A tyrosine on one strand of the target sits in the middle of this site, between a stretch of backbone open to hydrogen bonding and a largely hydrophobic helical surface. The target is a RelE/ParE family toxin from a type II toxin-antitoxin system of Bacteroidota, and the binder is a 121-residue nanobody. All structures and changes in binding described here come from computation, not measurement.

Target sequence: MEQKPKFQVVYMQEAIEFLQSLNEKVRDKIAYNIGKSMLVLDKELFKKLDNTDIWEFRTIYNGMAYRLLAFWDTDTDTLVVATHGFTKKSQKTPPKEIAKAQEIRKKYFNSKNK

Starting nanobody: QWQLVESGGGLVQAGGSLRLSCTASGFTIGFFAMAWYRQTAGNEREWVAFIGMIGQTSYAKSVKGRFTISRDNAKNTVYLQMNSLKPEDTAVYYCATVNGANPDSREPLYWGQGTPVTVSS

Computed backbone of the complex, before any changes:
Amino acid sequence: MEQKPKFQVVYMQEAIEFLQSLNEKVRDKIAYNIGKSMLVLDKELFKKLDNTDIWEFRTIYNGMAYRLLAFWDTDTDTLVVATHGFTKKSQKTPPKEIAKAQEIRKKYFNSKNK
Amino acid sequence: QWQLVESGGGLVQAGGSLRLSCTASGFTIGFFAMAWYRQTAGNEREWVAFIGMIGQTSYAKSVKGRFTISRDNAKNTVYLQMNSLKPEDTAVYYCATVNGANPDSREPLYWGQGTPVTVSS
Repeated sequence: MEQKPKFQVVYMQEAIEFLQSLNEKVRDKIAYNIGKSMLVLDKELFKKLDNTDIWEFRTIYNGMAYRLLAFWDTDTDTLVVATHGFTKKSQKTPPKEIAKAQEIRKKYFNSKNK
Repeated sequence: QWQLVESGGGLVQAGGSLRLSCTASGFTIGFFAMAWYRQTAGNEREWVAFIGMIGQTSYAKSVKGRFTISRDNAKNTVYLQMNSLKPEDTAVYYCATVNGANPDSREPLYWGQGTPVTVSS
């Protein structure tokens, strides 16, 4: 029996550009982990950032931490919009990356409500 | 840069089978849903089959039960197994990437060059 995903992912252009900047093995690992997140809740792979509506896809490969920030399209409940990505240099997600995702999310919903 | 290359098309007798392949370069198909479309002369491309990121599939009514879409993310490749072919399956077949989940829908992000399939009676 074919498994049904809990959500679908749409990638904004900046997220695609980030993924394209990575070598193939890193991309493959990230894609695999996003696919797992669509089937099973795992905070090591997909986690809500505290006190925000921003979520984070998480991958570690060869000791490097790769992050793709995202938000739920609340109008559909089953769509996750990936905004952009970065490599994580510290324990915490940088506040500027969170703010960037929040701004993108705001613009996304504003364009839908015109 | 981003390329999708289809192969495996050709001439086949009605009732026969073909397996189409679509290999991506410059990007990883594992992030996307993938689809096959086909086009006859003078007509718009018509959706044939869809496969989601995690392998969920759907098919146009005209091919259900005869065609099978599959993906091998490790090889960055999508396949269309076409069985019990009919002359009306004659078309150029295109592989495409879909950003999101809608099998009925949306303009694909990227198209392949196409591979011609001719089914003779």

Numbering runs sequentially along each chain and follows no antibody scheme. At the start, CDR1 and CDR3 meet around the target's Tyr11, while CDR2 lies against its Pro5 and the helix bearing Met38. Each variant is made from the current lead, initially the starting nanobody.

The swap p.Gly30Glu replaces a CDR1 glycine that only grazes the target's Ala31. In the prediction, this variant looks like a far worse binder than the current lead. It has no reliable bound position, so its contacts are unknown. Glutamate may be too bulky here, or be repelled by the target's nearby Asp28.

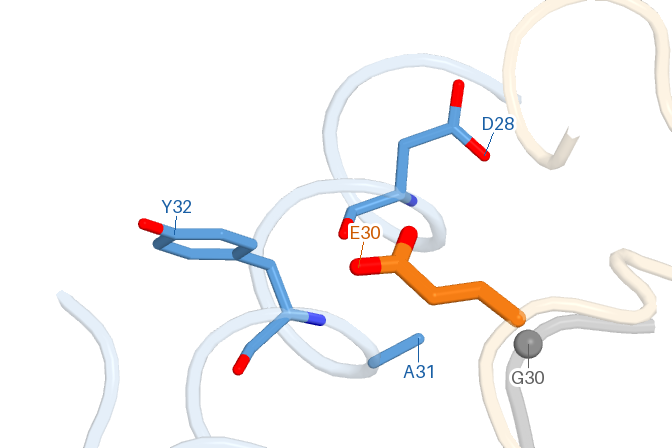
The p.Gly30Glu swap laid onto the lead's pose, with the old residue gray, the new one orange, and target Asp28, Ala31 and Tyr32 blue. These views use one predicted model apiece and draw its polar contacts as dashes; the text follows the consensus of the predictions, so the two can differ.

The swaps p.Phe31Met and p.Thr57Arg come together. In CDR1, Phe31 makes a backbone hydrogen bond to the target's Tyr11 and nestles among Tyr11, Leu19, Arg27, Ile30, Ala31 and Ile34; the binder's Thr57, in CDR2, has no lasting contact. One would expect this variant to bind far more weakly than the current lead. The model cannot place it with confidence, and either the flexible methionine or the added charge could be responsible.

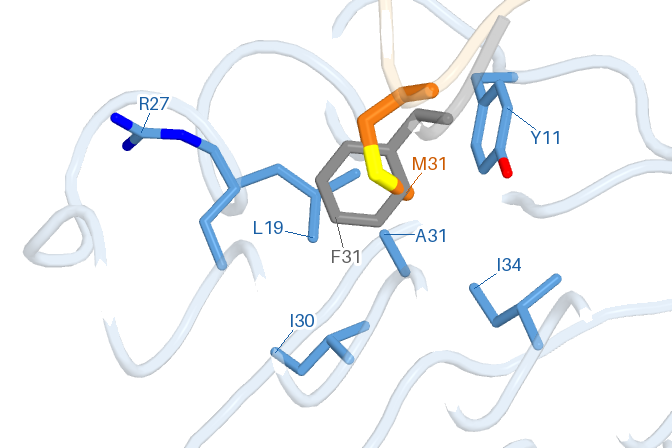
The p.Phe31Met swap among target Tyr11, Leu19, Arg27, Ile30, Ala31 and Ile34.

In CDR2, p.Ile54Phe replaces an isoleucine resting against the target's Pro5, Gly35, Met38 and Leu39. By the model's reckoning, this variant is a much weaker binder than the current lead. No dependable complex emerges. A glycine leaves a shallow hollow on a helix, and the one here may take isoleucine but not an aromatic ring.

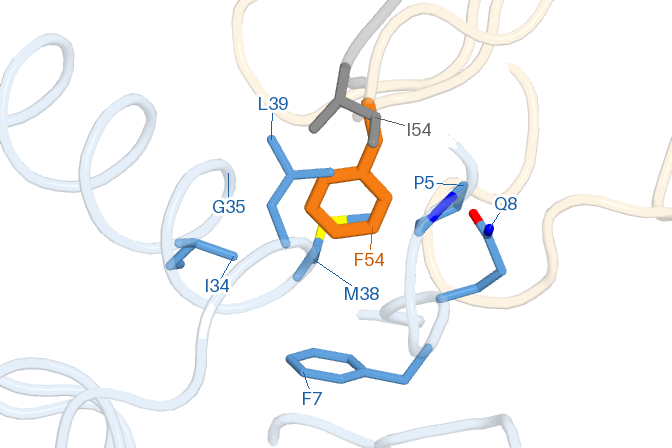
The p.Ile54Phe swap laid onto the lead's pose, near target Pro5, Gly35, Met38 and Leu39.

Next door, p.Met53Asn changes a side chain that lies on the target's Ile34 and Met38. The predicted verdict is a severely impaired binder, with no settled placement. Asparagine is shorter and polar, and probably cannot cover these hydrophobic residues.

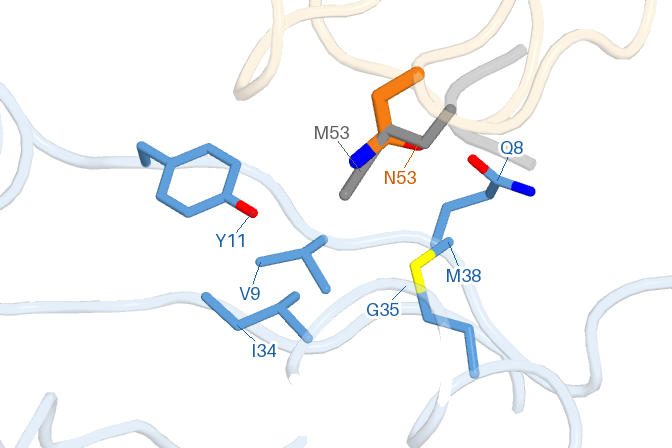
The p.Met53Asn swap near target Val9, Tyr11, Ile34 and Met38.

The pair p.Gly30Arg and p.Ile54Pro alters both the glycine beside the target's Ala31 and the isoleucine over its Pro5, Gly35, Met38 and Leu39. The binder's modelled hold on the target is far weaker, and its position is uncertain. Arginine could crowd the helix and proline could distort CDR2, but their effects cannot be separated.

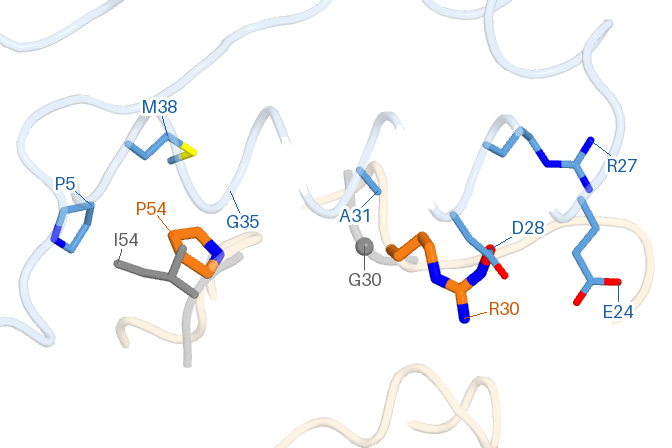
The p.Ile54Pro and p.Gly30Arg swaps with target Pro5, Arg27, Asp28, Ala31, Gly35 and Met38.

With p.Phe31His, a different ring replaces the phenylalanine in the pocket around the target's Tyr11, Leu19 and Ile30. Carrying this swap, the computed complex appears much less stable than the current lead, and yields no trustworthy contacts. Burying histidine's polar nitrogens in a mostly hydrocarbon pocket is likely to be costly.

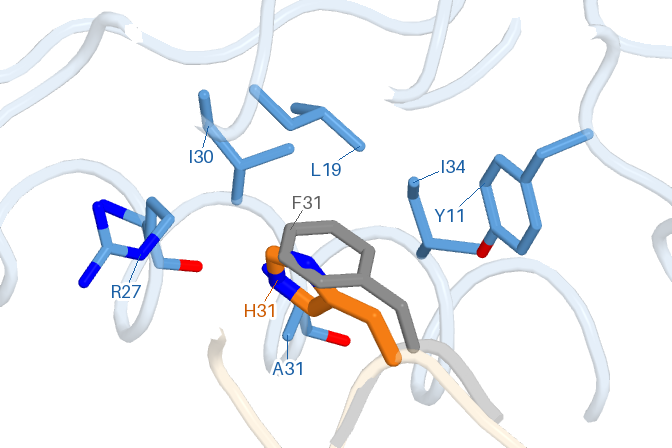
The p.Phe31His swap laid onto the lead's pose, among target Tyr11, Leu19, Arg27, Ile30 and Ile34.

Another variant combines p.Phe31Leu, in the same pocket, with p.Arg106Phe, at a CDR3 position that has no regular target contact. It looks like a better binder in the prediction and becomes the current lead, with both swaps kept. Leu31 retains the backbone hydrogen bond and touches the target's Tyr11, Leu19, Arg27 and Ala31, though not Ile30 or Ile34. The binder's Ala101 also leaves target Gln8. A smaller nonpolar side chain may sit more comfortably, although this variant alone cannot divide the credit.

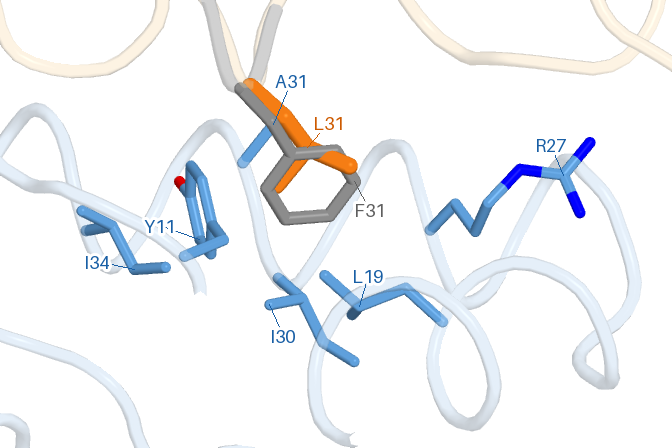
The p.Phe31Leu swap among target Tyr11, Leu19, Arg27, Ile30, Ala31 and Ile34.

The swaps p.Phe32Trp and p.Gln56Thr change a CDR1 ring that leans on the target's Tyr11 and a CDR2 glutamine that lies against its Pro5. One would expect far weaker binding than with the current lead. Trp32 reaches target Ile16 as well as Tyr11, while Thr56 hardly meets Pro5. The binder's framework Trp2 loses target Ile16, and its Leu31 no longer presses against Tyr11. The larger ring may displace its neighbours, or threonine may be too short.

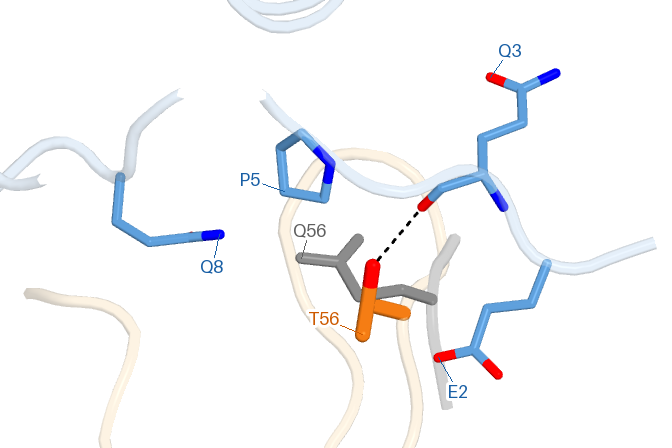
The p.Gln56Thr swap near target Glu2, Gln3, Pro5 and Gln8.

The swap p.Met53Arg replaces the methionine covering the target's Ile34 and Met38. By the model's reckoning, the variant is a far weaker binder than the current lead, with no convincing bound arrangement. Since both a long charged residue and a short polar one fare badly, this patch probably needs hydrophobic character more than reach alone.

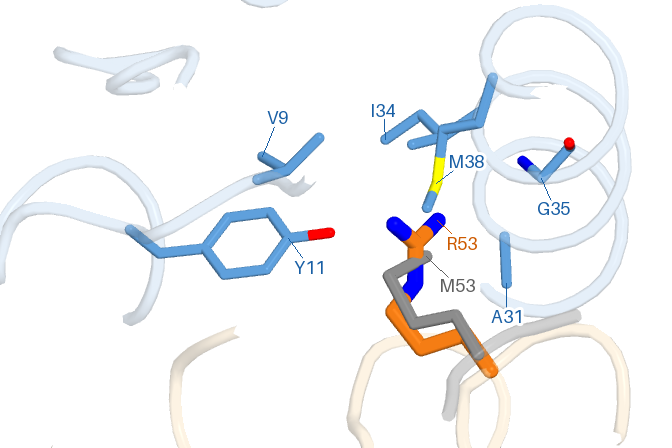
The p.Met53Arg swap near target Val9, Tyr11, Ile34 and Met38.

In CDR3, p.Tyr110Lys replaces a tyrosine with no consistent target contact. The predicted verdict is an improved binder, which becomes the current lead. Lys110 does not engage the target either, but the binder gains contacts elsewhere: Gln56 hydrogen-bonds to target Gln8, Ala101 returns to that same residue, and Leu109 settles on target Ile16. The effect is plausibly indirect, through the way CDR3 sits.

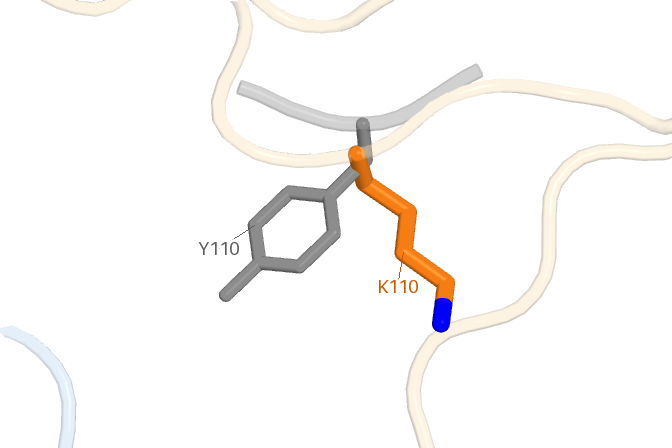
The p.Tyr110Lys swap, with no target residue close enough to draw.

The pair p.Ile29Phe and p.Ile54Val changes a CDR1 residue without steady contact and the CDR2 isoleucine that now touches the target's Gln3, Pro5, Gly35, Met38 and Leu39. The binder's predicted hold is weaker than that of the current lead. Val54 keeps all those partners except Gln3, while the binder's Leu31, Met53 and Leu109 lose target Arg27, Val9 and Ile16, respectively. Such scattered losses suggest a shift in seating, which either swap could cause.

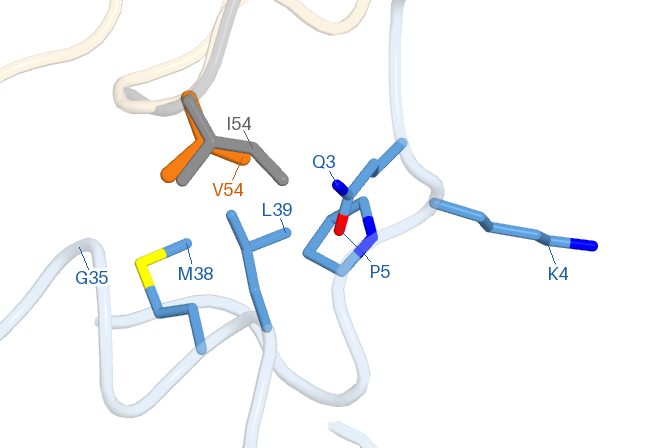
The p.Ile54Val swap near target Gln3, Pro5, Gly35, Met38 and Leu39.

Taken alone, p.Ile29Phe changes only the isoleucine that stays off the target. Carrying it, the modelled complex appears less stable than the current lead. Phe29 finds no steady partner, and the binder's Leu31 and Ile54 lose target Arg27 and Met38, respectively. The ring may disturb CDR1 from within. This swap could account for the preceding result, leaving the effect of Val54 unresolved.

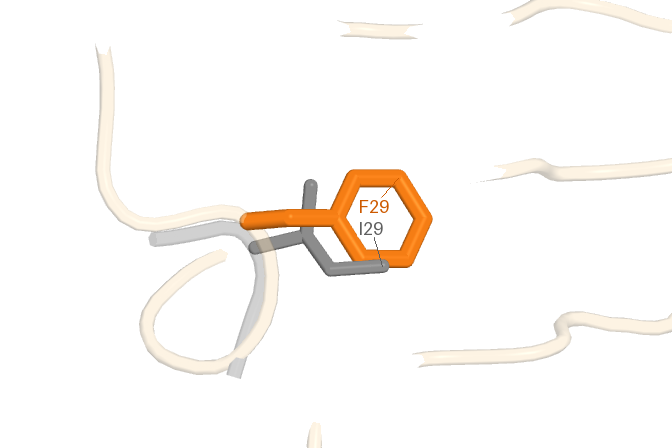
The p.Ile29Phe swap, with no target residue within drawing range.

The swap p.Leu31Phe restores the original residue where leucine now touches the target's Tyr11, Leu19, Arg27, Ile30 and Ala31. In the model, it looks like a much worse binder than the current lead. Phe31 keeps these contacts and the backbone hydrogen bond, and adds target Ile34. However, the binder's Thr28, Met53 and Ile54 lose their packing against target Arg27, Val9 and Met38, respectively. This isolates a preference for leucine in the present background, perhaps because the ring fills its pocket at its neighbours' expense.

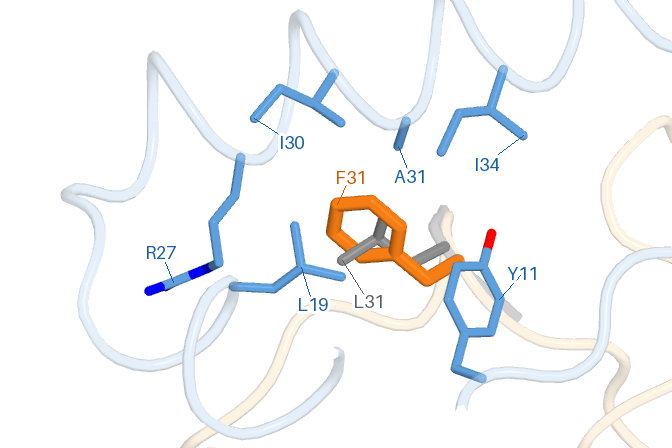
The p.Leu31Phe swap among target Tyr11, Leu19, Arg27, Ile30, Ala31 and Ile34.

Within CDR1, p.Thr28Ala and p.Gly30Ala replace a threonine that hydrogen-bonds to and lies against the target's Arg27, and the glycine that skims its Ala31. One would expect this variant to bind more weakly than the current lead. Each alanine merely brushes its predecessor's partner, and the binder's Met53 and Ile54 lose target Val9 and Met38. The missing hydrogen bond is a plausible cause, though the added methyl at position 30 may contribute.

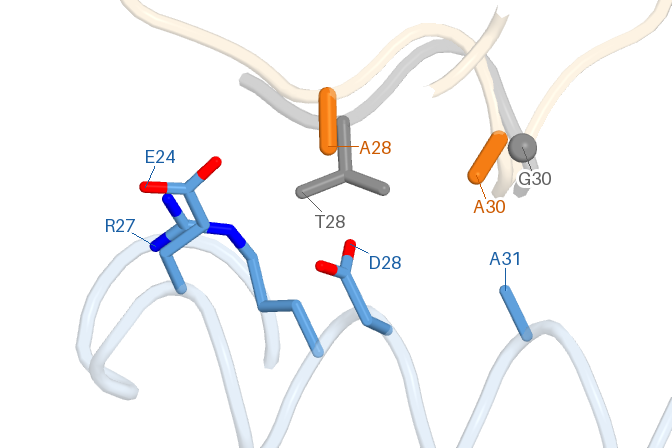
The p.Thr28Ala and p.Gly30Ala swaps near target Glu24, Arg27, Asp28 and Ala31.

In CDR3, p.Asn99Ile replaces an asparagine that sits against the target's Val10 and Tyr11 and hydrogen-bonds to the Tyr11 backbone. By the model's reckoning, this is a far weaker binder than the current lead, and it cannot be docked reliably. Isoleucine's side chain cannot make that bond, so it probably leaves a polar group on the strand unsatisfied.

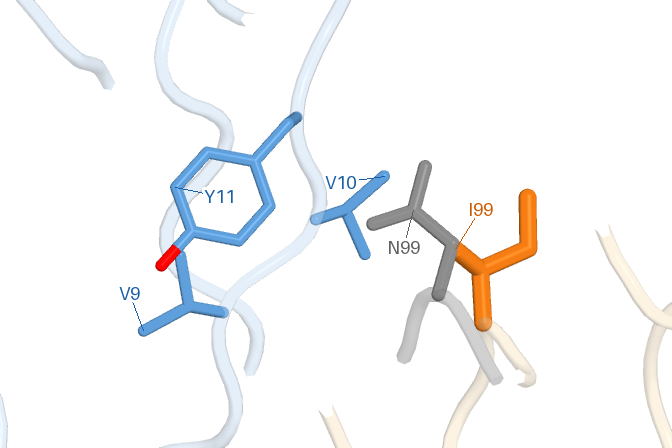
The p.Asn99Ile swap laid onto the lead's pose, beside target Val9, Val10 and Tyr11.

Also in CDR3, p.Pro108Ile replaces a proline with no sustained target contact. The computed verdict is an improved binder, and the swap is carried forward. Ile108 likewise stays off the target, and a backbone hydrogen bond between the binder's Thr57 and target Glu2 disappears. The contacts do not explain the gain.

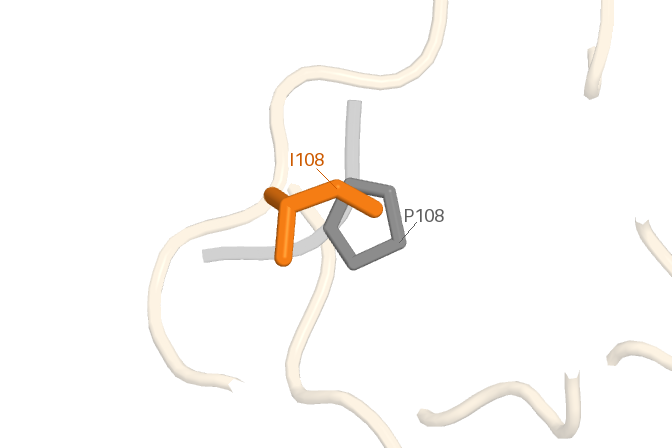
The p.Pro108Ile swap, with no target residue near enough to show.

The best design overall carries p.Phe31Leu, p.Arg106Phe, p.Pro108Ile and p.Tyr110Lys, and is predicted to bind far better than the starting nanobody.

Final sequence: QWQLVESGGGLVQAGGSLRLSCTASGFTIGLFAMAWYRQTAGNEREWVAFIGMIGQTSYAKSVKGRFTISRDNAKNTVYLQMNSLKPEDTAVYYCATVNGANPDSFEILKWGQGTPVTVSS

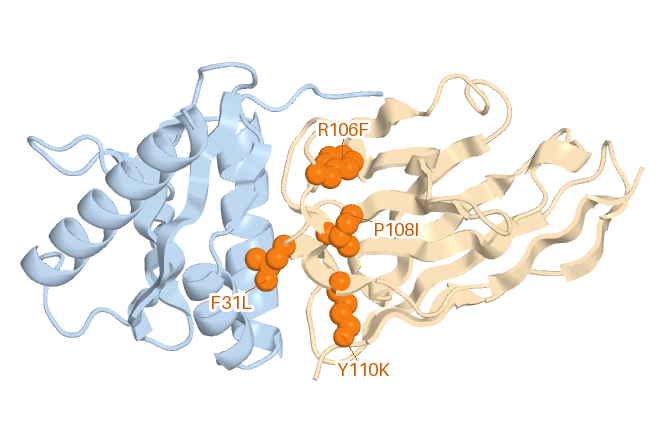
The whole final complex, with the target pale blue, the binder pale orange, and side chains that differ from the start as orange spheres.

Against this target, the predictions favor hydrophobic side chains of moderate size at the core of the interface. Binder position 31 does best with leucine, which fits among the target's Leu19, Arg27, Ile30 and Ala31 and keeps a backbone hydrogen bond to Tyr11. The binder's Phe32 rests on that tyrosine, its Met53 covers target Val9, Ile34 and Met38, and its Ile54 fills the hollow over target Gly35.

Around this core, they favor keeping the binder's hydrogen-bonding residues: Asn99 for the target's Tyr11 backbone and, on the weaker evidence of paired swaps, Thr28 for target Arg27 and Gln56 for target Gln8. In CDR3, Ala101 and Leu109 add packing, and Ile108 and Lys110 are favored despite making no steady contact themselves. The predictions argue against phenylalanine at binder positions 29, 31 and 54, polar or charged residues at 31 and 53, and a hydrophobic replacement at 99. Glycine remains the safest choice at 30, where glutamate in particular is best avoided.